Binding an antibody to a helix-turn-helix protein: a sequence of computed mutants

The target is a helix-turn-helix domain-containing protein from Microbacterium.

Target sequence: MRPGVATSEVYLSPSQVCDLVPGMTVANLKDLRASGKGPAFCKPTGDSGKVTVYKQSDVIAWVERSRKSTTEQP

Starting antibody, heavy and light variable domains: VH: EVQLVESGGGLVQPGGSLRLSCVASGLTISKYAMSWVRQAPGKGLEWVSAISPKGSLTYYSDSVKGRFTISRDSSMNTLYLQMDSLRVEDTAVYFCARQVQVEVGGFYKPLPDLEYWGQGTLVTVSS VL: QSVVTQPPSVSAAPGQKVTISCSGGSFNDKFSYVSWYQQLPGTAPKLLIYDDNQRASGIPDRFSGSKSGTSATLDITGLQTGDEADYYCGTGNLATRLYVFGGGTKLTVL

The predicted pose of the binder on its target:
């Protein structure tokens, strides 16, 4: 653990991930979890639990792995 | 034509409160993350706060955390900054800006870069 | 934690080139991104460069940005008197969602 680093890492619900990454839907995230192609996720209530959370940095890392040449954004 | 117009600035005493508004035209702000940035007279730019497109995620600089609250109203296409417990060092022109986003395979990657800055609204905190 | 440093001022004659540096940020971090802004006297800032080296819409190609591991630069070629302004770099981290501006550089066109 680095000294002086604030605990700024946040964990996101699927809906908050969709807020962070426009175009994403809760259904898309569920499909991505099932296929193993989405952001890393956690099951804090166990593998059969209903709760899924995502670490914010893992979501951004996943988007960055899909990076292609930047296109103009309106 | 995309425009952001800030308002709500004015003169207020230390310890007072003020709410800034940023009204957008030519864009739907609920599709974008938004930021407030301030500039004290004769000084450089200081990032203040950011909010996610739907408002479920908010972020603050250490200088304002606990005193300022960013929010948005999608129906009015308006961004807000509620400023409480104001201090003399909060004196600045306050700008709103839209954060850039880039399409990546059907999704939009949020970028922290700031575009379409408004003209700013002056907040003066003075006894 | 990053203090982002820019030279306080630079100057050059019309037609010449200037380079403005931005250093001290965590530019090696894969979640860090650099942007550049122009602020003409009495006006709001305007985005010049985003995503490290991409020109914003309407920005002529005589403005260019680059980022290396410990620094970023803005190059302005073919200087015009209308380029006289303050220039700021900004560095944002997508993992923390925090943002920091450099101190600004005043460009004088002689």
């Amino acid at each position: 653990m680095r000294p002086g680093v604030a605990t700024s890492e946040v964990y996101l619900s699927p809906s908050q991930v969709c807020d962070l990454v426009p175009g994403m839907t809760v259904a898309n995230l569920k499909d991505l979890r099932a296929s193993g192609k989405g952001p890393a996720f956690c099951k804090p209530t166990g593998d059969s639990g209903k709760v899924t959370v995502y670490k914010q940095s893992d979501v951004i890392a996943w988007v960055e792995r899909s990076r292609k040449s930047t296109t103009e954004q309106p | 034509e995309v425009q952001l117009v800030e308002s709500g600035g004015g003169l207020v005493q230390p310890g007072g409160s003020l709410r800034l508004s940023c009204v957008a035209s030519g864009l739907t702000i609920s599709k974008y993350a938004m930021s407030w940035v301030r500039q004290a007279p004769g000084k450089g730019l200081e990032w203040v706060s950011a909010i996610s497109p739907k408002g479920s995620l908010t972020y603050y600089s250490d200088s304002v955390k606990g005193r300022f609250t960013i929010s948005r109203d999608s129906s009015m296409n308006t961004l807000y900054l509620q400023m409480d417990s104001l201090r003399v060092e909060d004196t600045a022109v306050y700008f709103c800006a839209r954060q850039v986003q880039v399409e990546v395979g059907g999704f939009y990657k949020p970028l922290p870069d700031l575009e379409y800055w408004g003209q700013g609204t002056l907040v003066t905190v003075s006894s | 934690q990053s203090v982002v440093t820019q030279p306080p001022s630079v100057s050059a004659a019309p037609g010449q080139k200037v380079t403005i540096s931005c250093s001290g940020g965590s530019f090696n971090d894969k979640f860090s991104y650099v942007s550049w802004y122009q602020q003409l006297p009495g006006t709001a800032p305007k985005l010049l460069i985003y995503d490290d080296n991409q020109r914003a819409s309407g920005i002529p190609d005589r403005f260019s940005g680059s980022k290396s591991g410990t620094s970023a630069t803005l190059d302005i070629t073919g200087l015009q008197t209308g380029d006289e302004a303050d220039y700021y770099c900004g560095t944002g981290n997508l993992a923390t969602r925090l943002y920091v501006f450099g101190g600004g550089t005043k460009l004088t066109v002689l």

Every structure and every binding outcome described here came from computer prediction; none was measured.

The first mutant, made from the starting antibody, was H:Y32D + H:V104I. Binder residues carry the prefix H: or L:, target residues have none, and numbering runs straight along each chain. H:Y32, in CDR-H1, had no steady contact with the target, while H:V104, in CDR-H3, packed against S66. Computed binding went down, so the starting antibody remained the current lead. H:D32 still touched nothing steadily, and H:I104 now lay against P22 and G23. The antibody shifted, and contacts from CDR-H2 to D19 and Q56 were lost, which may have cost more than the new packing returned. The two swaps cannot be judged separately.

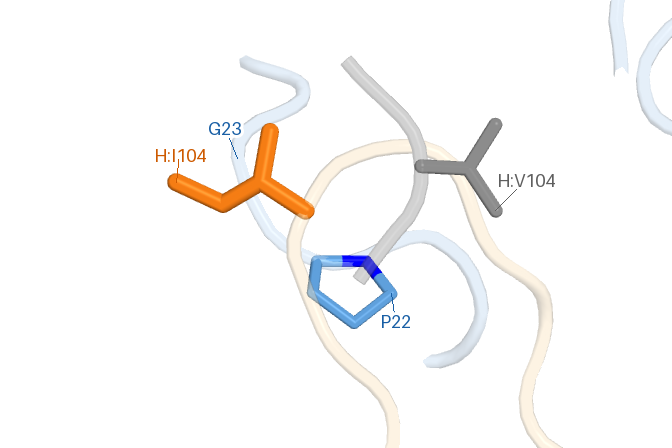
H:V104I with the old binder laid onto the new pose: old side chain gray, new one orange, target P22 and G23 blue. In every panel, a dashed line is a polar contact in that particular model; the text goes by what most predictions agree on, which may be fewer bonds.

The next mutant was H:S52H + L:Q54S. H:S52, in CDR-H2, made a hydrogen bond to the target's D19; L:Q54, in CDR-L2, had no steady contact. The pair is predicted to be severely damaging, and the lead was kept. The model could no longer place the antibody with confidence, so no new contacts can be described. Histidine is much larger than serine and may not have fitted beside D19, though this mutant alone cannot assign the blame.

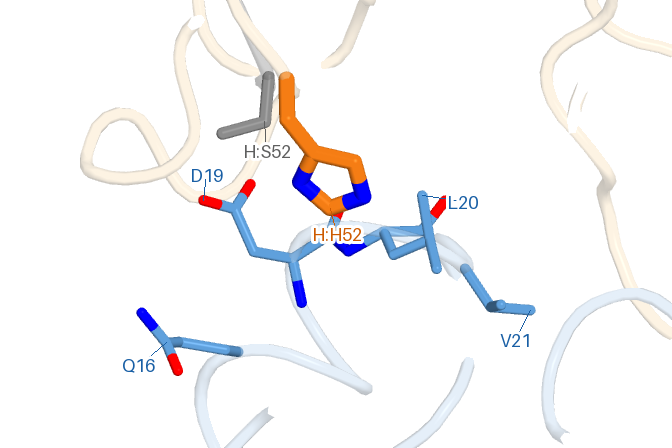
H:S52H laid onto the earlier design's pose, with target Q16, D19, L20 and V21.

H:S52R then changed the same CDR-H2 serine by itself, again replacing the residue that hydrogen-bonded to D19. Arginine is long and positively charged, and D19 is negative, so attraction was conceivable. Computed binding nevertheless went down sharply, and the lead did not change. Once more the predicted pose was unreliable. Since a favorable charge did not rescue the swap, the size of the side chain is the likelier problem.

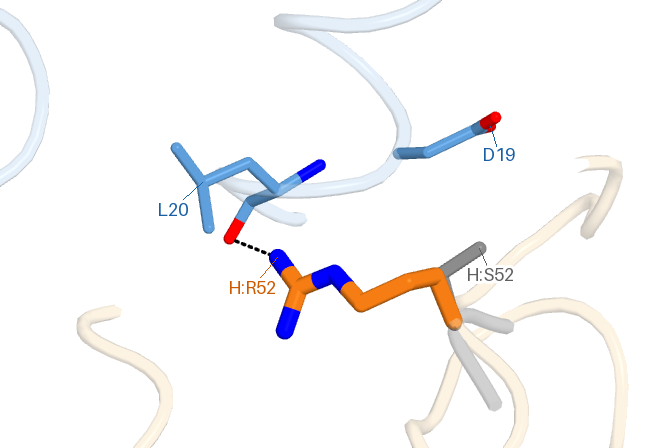
H:S52R, with target D19 and L20.

In H:S52Y + L:F31W, tyrosine took the place of the serine that bonded to D19, and tryptophan replaced a CDR-L1 phenylalanine that packed on the target's I60 and A61. This mutant, too, is predicted to be highly damaging, and the current lead stood. No trustworthy pose was produced. Tyrosine is another bulky replacement for H:S52, which fits the results with histidine and arginine, but the effect of L:F31W remains unknown.

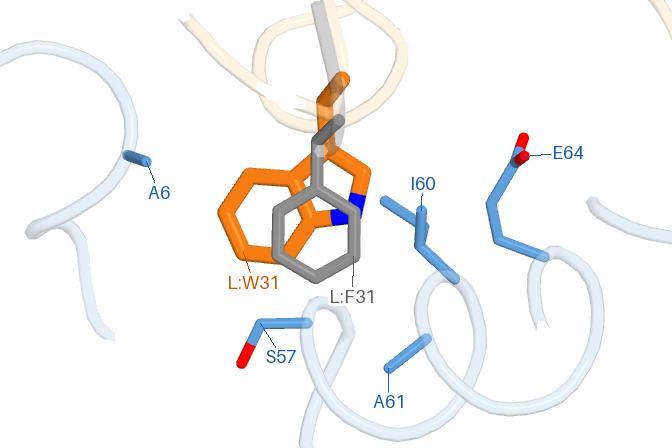
L:F31W, with target A6, S57, I60, A61 and E64.

The following mutant was H:G105E, a single swap in CDR-H3. The glycine had no steady contact with the target; glutamate brings a negative charge. The change is predicted to be advantageous, and this mutant became the current lead. H:E105 formed a salt bridge with the target's R65, a pairing of opposite charges that probably helped. The antibody also shifted: H:F107 now packed on V21, and the backbones of L:K30 and L:S32 hydrogen-bonded to R67.

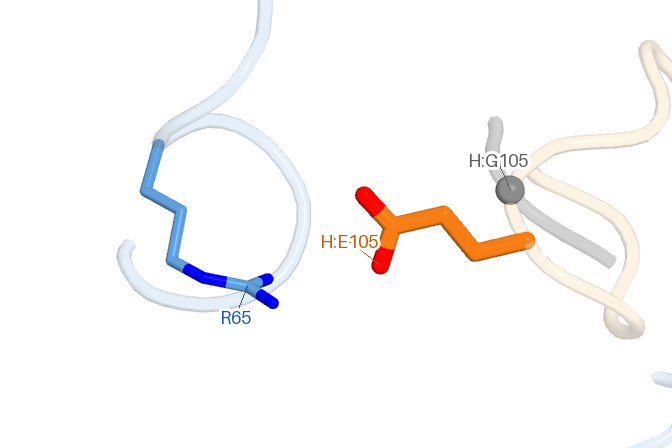
H:G105E, with target R65.

Built on that lead, H:G55Q + H:Q101R changed two heavy-chain loops. H:G55, in CDR-H2, offered a backbone hydrogen bond to D19, and H:Q101, in CDR-H3, packed on P22. Computed binding dropped steeply, and the lead was retained. The complex could not be placed reliably. Glutamine adds a side chain where glycine has none, which may have crowded the D19 contact, but H:Q101R could equally have contributed.

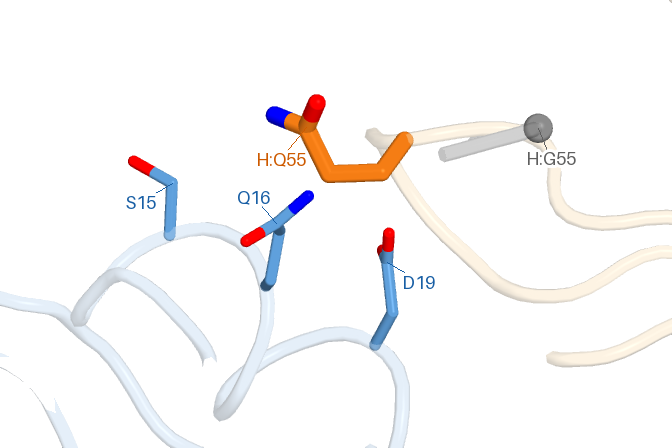
H:G55Q, with target S15, Q16 and D19.

L:R97Q + L:L98T altered neighboring residues in CDR-L3. L:R97 made only slight contact with the target's L20, Q56 and I60, and L:L98 made none that was steady. Computed binding went up, and this mutant became the current lead. The contacts do not explain why: L:Q97 grazed Q56 alone, L:T98 still touched nothing steadily, and L:L94 lost its packing on E64. The gain belongs to the pair, not to either swap.

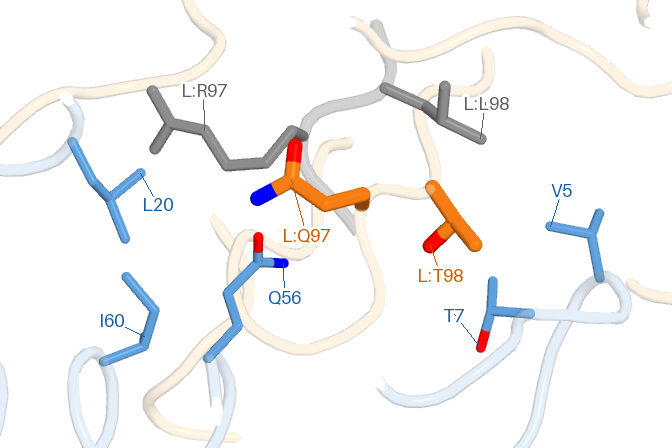
L:R97Q and L:L98T, with target V5, T7, L20, Q56 and I60.

L:Y33R + L:L94I came next. L:Y33, in CDR-L1, hydrogen-bonded to the target's E64 and packed on E64 and R67; L:L94, in CDR-L3, packed on I60. Computed binding stayed about level, so the lead was unchanged. L:R33 made a salt bridge with E64 but also sat near the like-charged R67, while L:I94 reached both I60 and E64. Attraction and repulsion may have offset each other, though the paired swaps obscure the separate effects.

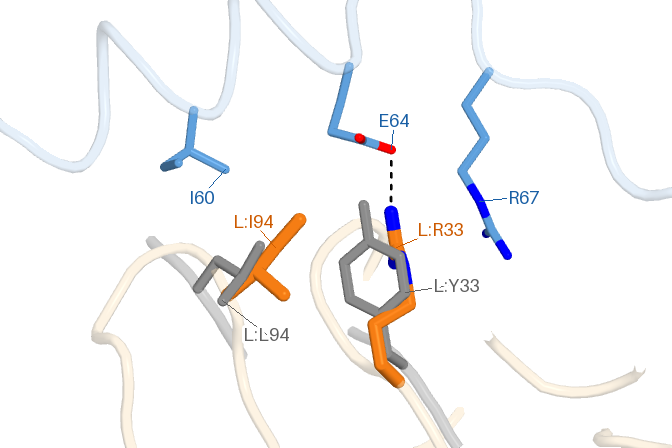
L:Y33R and L:L94I, with target I60, E64 and R67.

L:A56P changed a CDR-L2 alanine that had no steady contact with the target. Proline is a more rigid residue. The swap is predicted to be tolerated, with binding close to that of the current lead, which was kept. L:P56 made no steady contact either, and a position away from the target would be expected to have little direct influence.

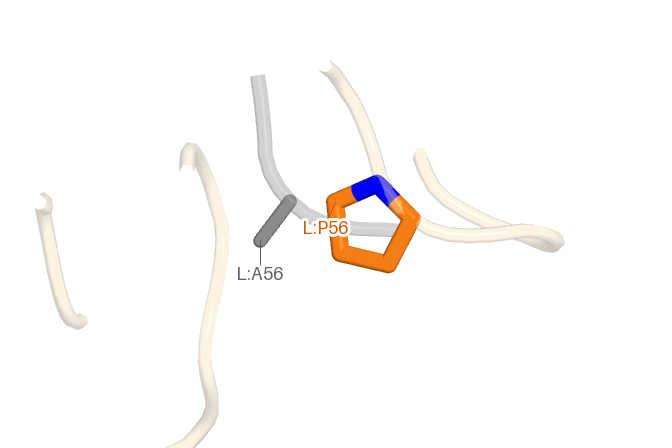
L:A56P, at a position with no target residue close enough to be drawn.

In H:K109T, a CDR-H3 lysine gave way to a smaller, uncharged threonine. The lysine packed on V63 and formed a salt bridge with E64, but lay near the positive R67. Computed binding was nearly the same, and the lead remained. H:T109 packed on V63 and R67. The pose moved, and several contacts elsewhere changed, including loss of the H:E105 bridge to R65. Removing the lysine gave up an attraction but also a repulsion, which may be why the balance held.

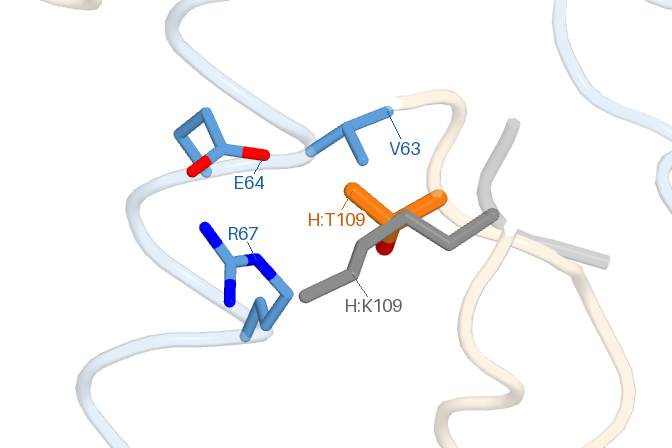
H:K109T, with target V63, E64 and R67.

H:K54R + L:Q97L combined a CDR-H2 swap with one in CDR-L3. H:K54 packed on D19 and hydrogen-bonded to it through its backbone; L:Q97 only grazed Q56. The pair is predicted to be damaging, and the lead held its place. H:R54 kept the backbone bond and packed on C18 and D19, while L:L97 packed on Q56, so the new side chains lost little themselves. Elsewhere, H:F107 no longer packed on V63 and the bridge from H:E105 to R65 vanished. That bridge was also missing from the tolerated H:K109T mutant, so its loss alone is a poor explanation.

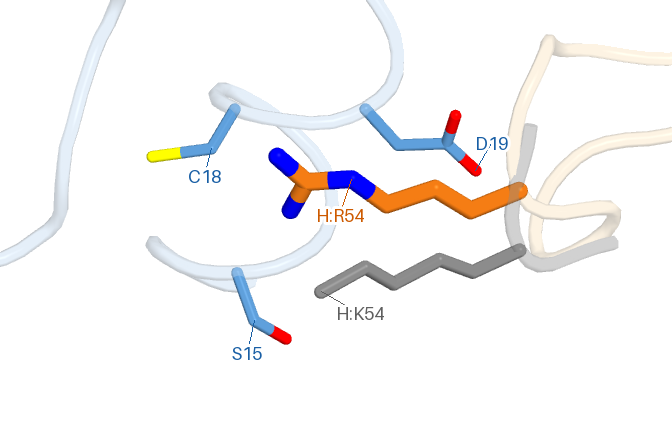
H:K54R, with target S15, C18 and D19.

L:D52N removed a negative charge from CDR-L2, where the aspartate formed a salt bridge with the target's R67. Predicted binding barely moved, and the lead was unchanged. L:N52 made no steady contact, the pose shifted, and L:Y33 gained a hydrogen bond to R67. Another acid, L:D51, also faced R67, which may have made this one dispensable.

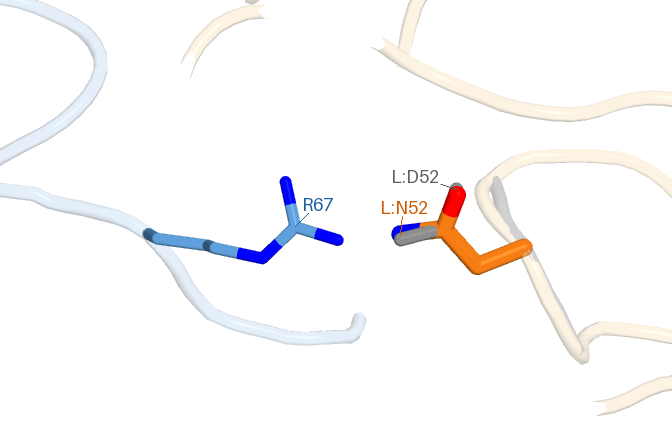
L:D52N with the old binder laid onto the new pose, and target R67.

L:D51A tested that neighboring CDR-L2 aspartate, which likewise formed a salt bridge with R67. This swap, too, is predicted to be tolerated, and the lead stayed. L:A51 had no steady contact, while L:A95 gained packing on I60. With L:D52 still present, one acid near R67 may have been enough; the two were never removed together.

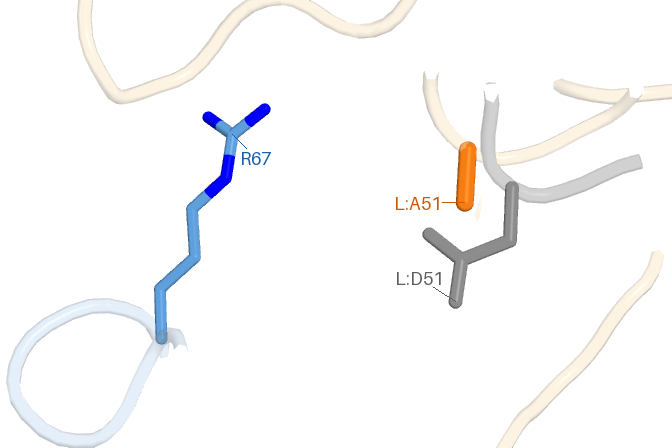
L:D51A, with target R67.

L:Y33R was then made alone, replacing the CDR-L1 tyrosine that hydrogen-bonded to E64 and packed on E64 and R67. It is predicted to be advantageous, and it became the current lead. L:R33 formed a salt bridge with E64 despite the nearby positive charge of R67. H:P110 gained packing on I60, L:L94 on E64 and L:Q97 on L20. The opposite charges of L:R33 and E64 probably contributed. Because the same swap joined to L:L94I had brought no gain, leucine at L:94 looked preferable to isoleucine.

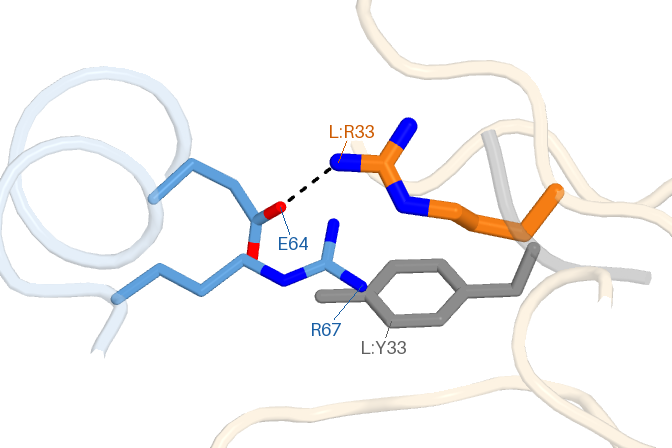
L:Y33R, with target E64 and R67.

L:A56P + L:L94I was made on this lead. L:A56 had no steady contact with the target, and L:L94 packed on I60 and E64. Computed binding went down, and the lead was kept. L:P56 remained without contact and L:I94 packed on the same two residues, so the contacts do not explain the loss. L:A56P had been tolerated alone in an earlier background, which casts more suspicion on L:L94I without proving it.

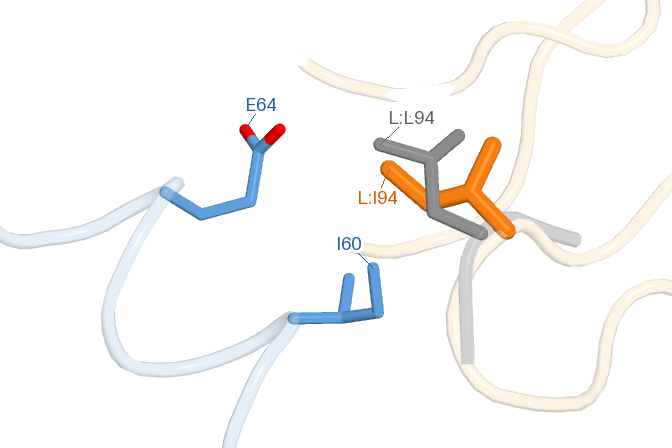
L:L94I, with target I60 and E64.

The overall best design was therefore the mutant carrying H:G105E, L:R97Q, L:L98T and L:Y33R, with predicted binding far better than that of the starting antibody.

Final antibody, heavy and light variable domains: VH: EVQLVESGGGLVQPGGSLRLSCVASGLTISKYAMSWVRQAPGKGLEWVSAISPKGSLTYYSDSVKGRFTISRDSSMNTLYLQMDSLRVEDTAVYFCARQVQVEVEGFYKPLPDLEYWGQGTLVTVSS VL: QSVVTQPPSVSAAPGQKVTISCSGGSFNDKFSRVSWYQQLPGTAPKLLIYDDNQRASGIPDRFSGSKSGTSATLDITGLQTGDEADYYCGTGNLATQTYVFGGGTKLTVL

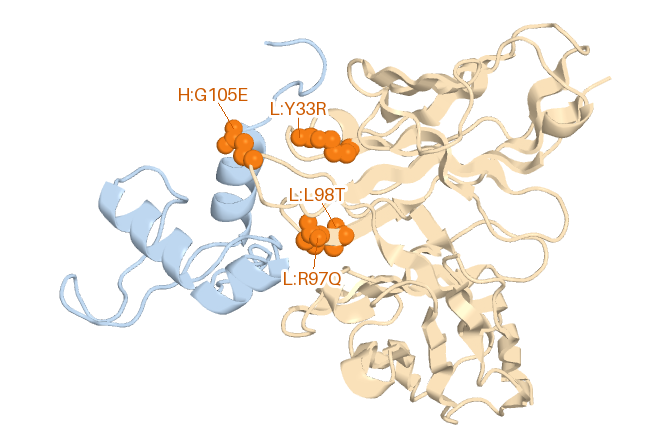
The whole final complex, target pale blue and binder pale orange, with the side chains that differ from the start as orange spheres.

For this target, the predictions favor a compact CDR-H2 around D19. H:S52 should stay small: histidine, arginine and tyrosine all did badly there, and arginine did so alone. H:G55 is best left as glycine, although its one replacement was tested with another swap. Beside them, H:S56 bonds to D19 and H:L57 packs on L12, Q16 and L20; neither was varied.

In CDR-H3, the predictions favor keeping the aromatic H:F107 against V21, G23, M24, W62 and V63, and H:Y108 against P22, though these too were untested. An acid at H:105 suits the positively charged stretch near R65, even if its salt bridge is not a steady feature of the final complex. H:K109 is replaceable.

On the light chain, a positive side chain at L:33 suits E64, and a greasy one at L:94 suits I60, with leucine apparently better than isoleucine. Either acid facing R67 can be lost singly, but losing both is untested. The benefit of L:R97Q + L:L98T should be credited only to the pair. Above all, the predictions advise against bulk beside D19, even when its charge looks attractive.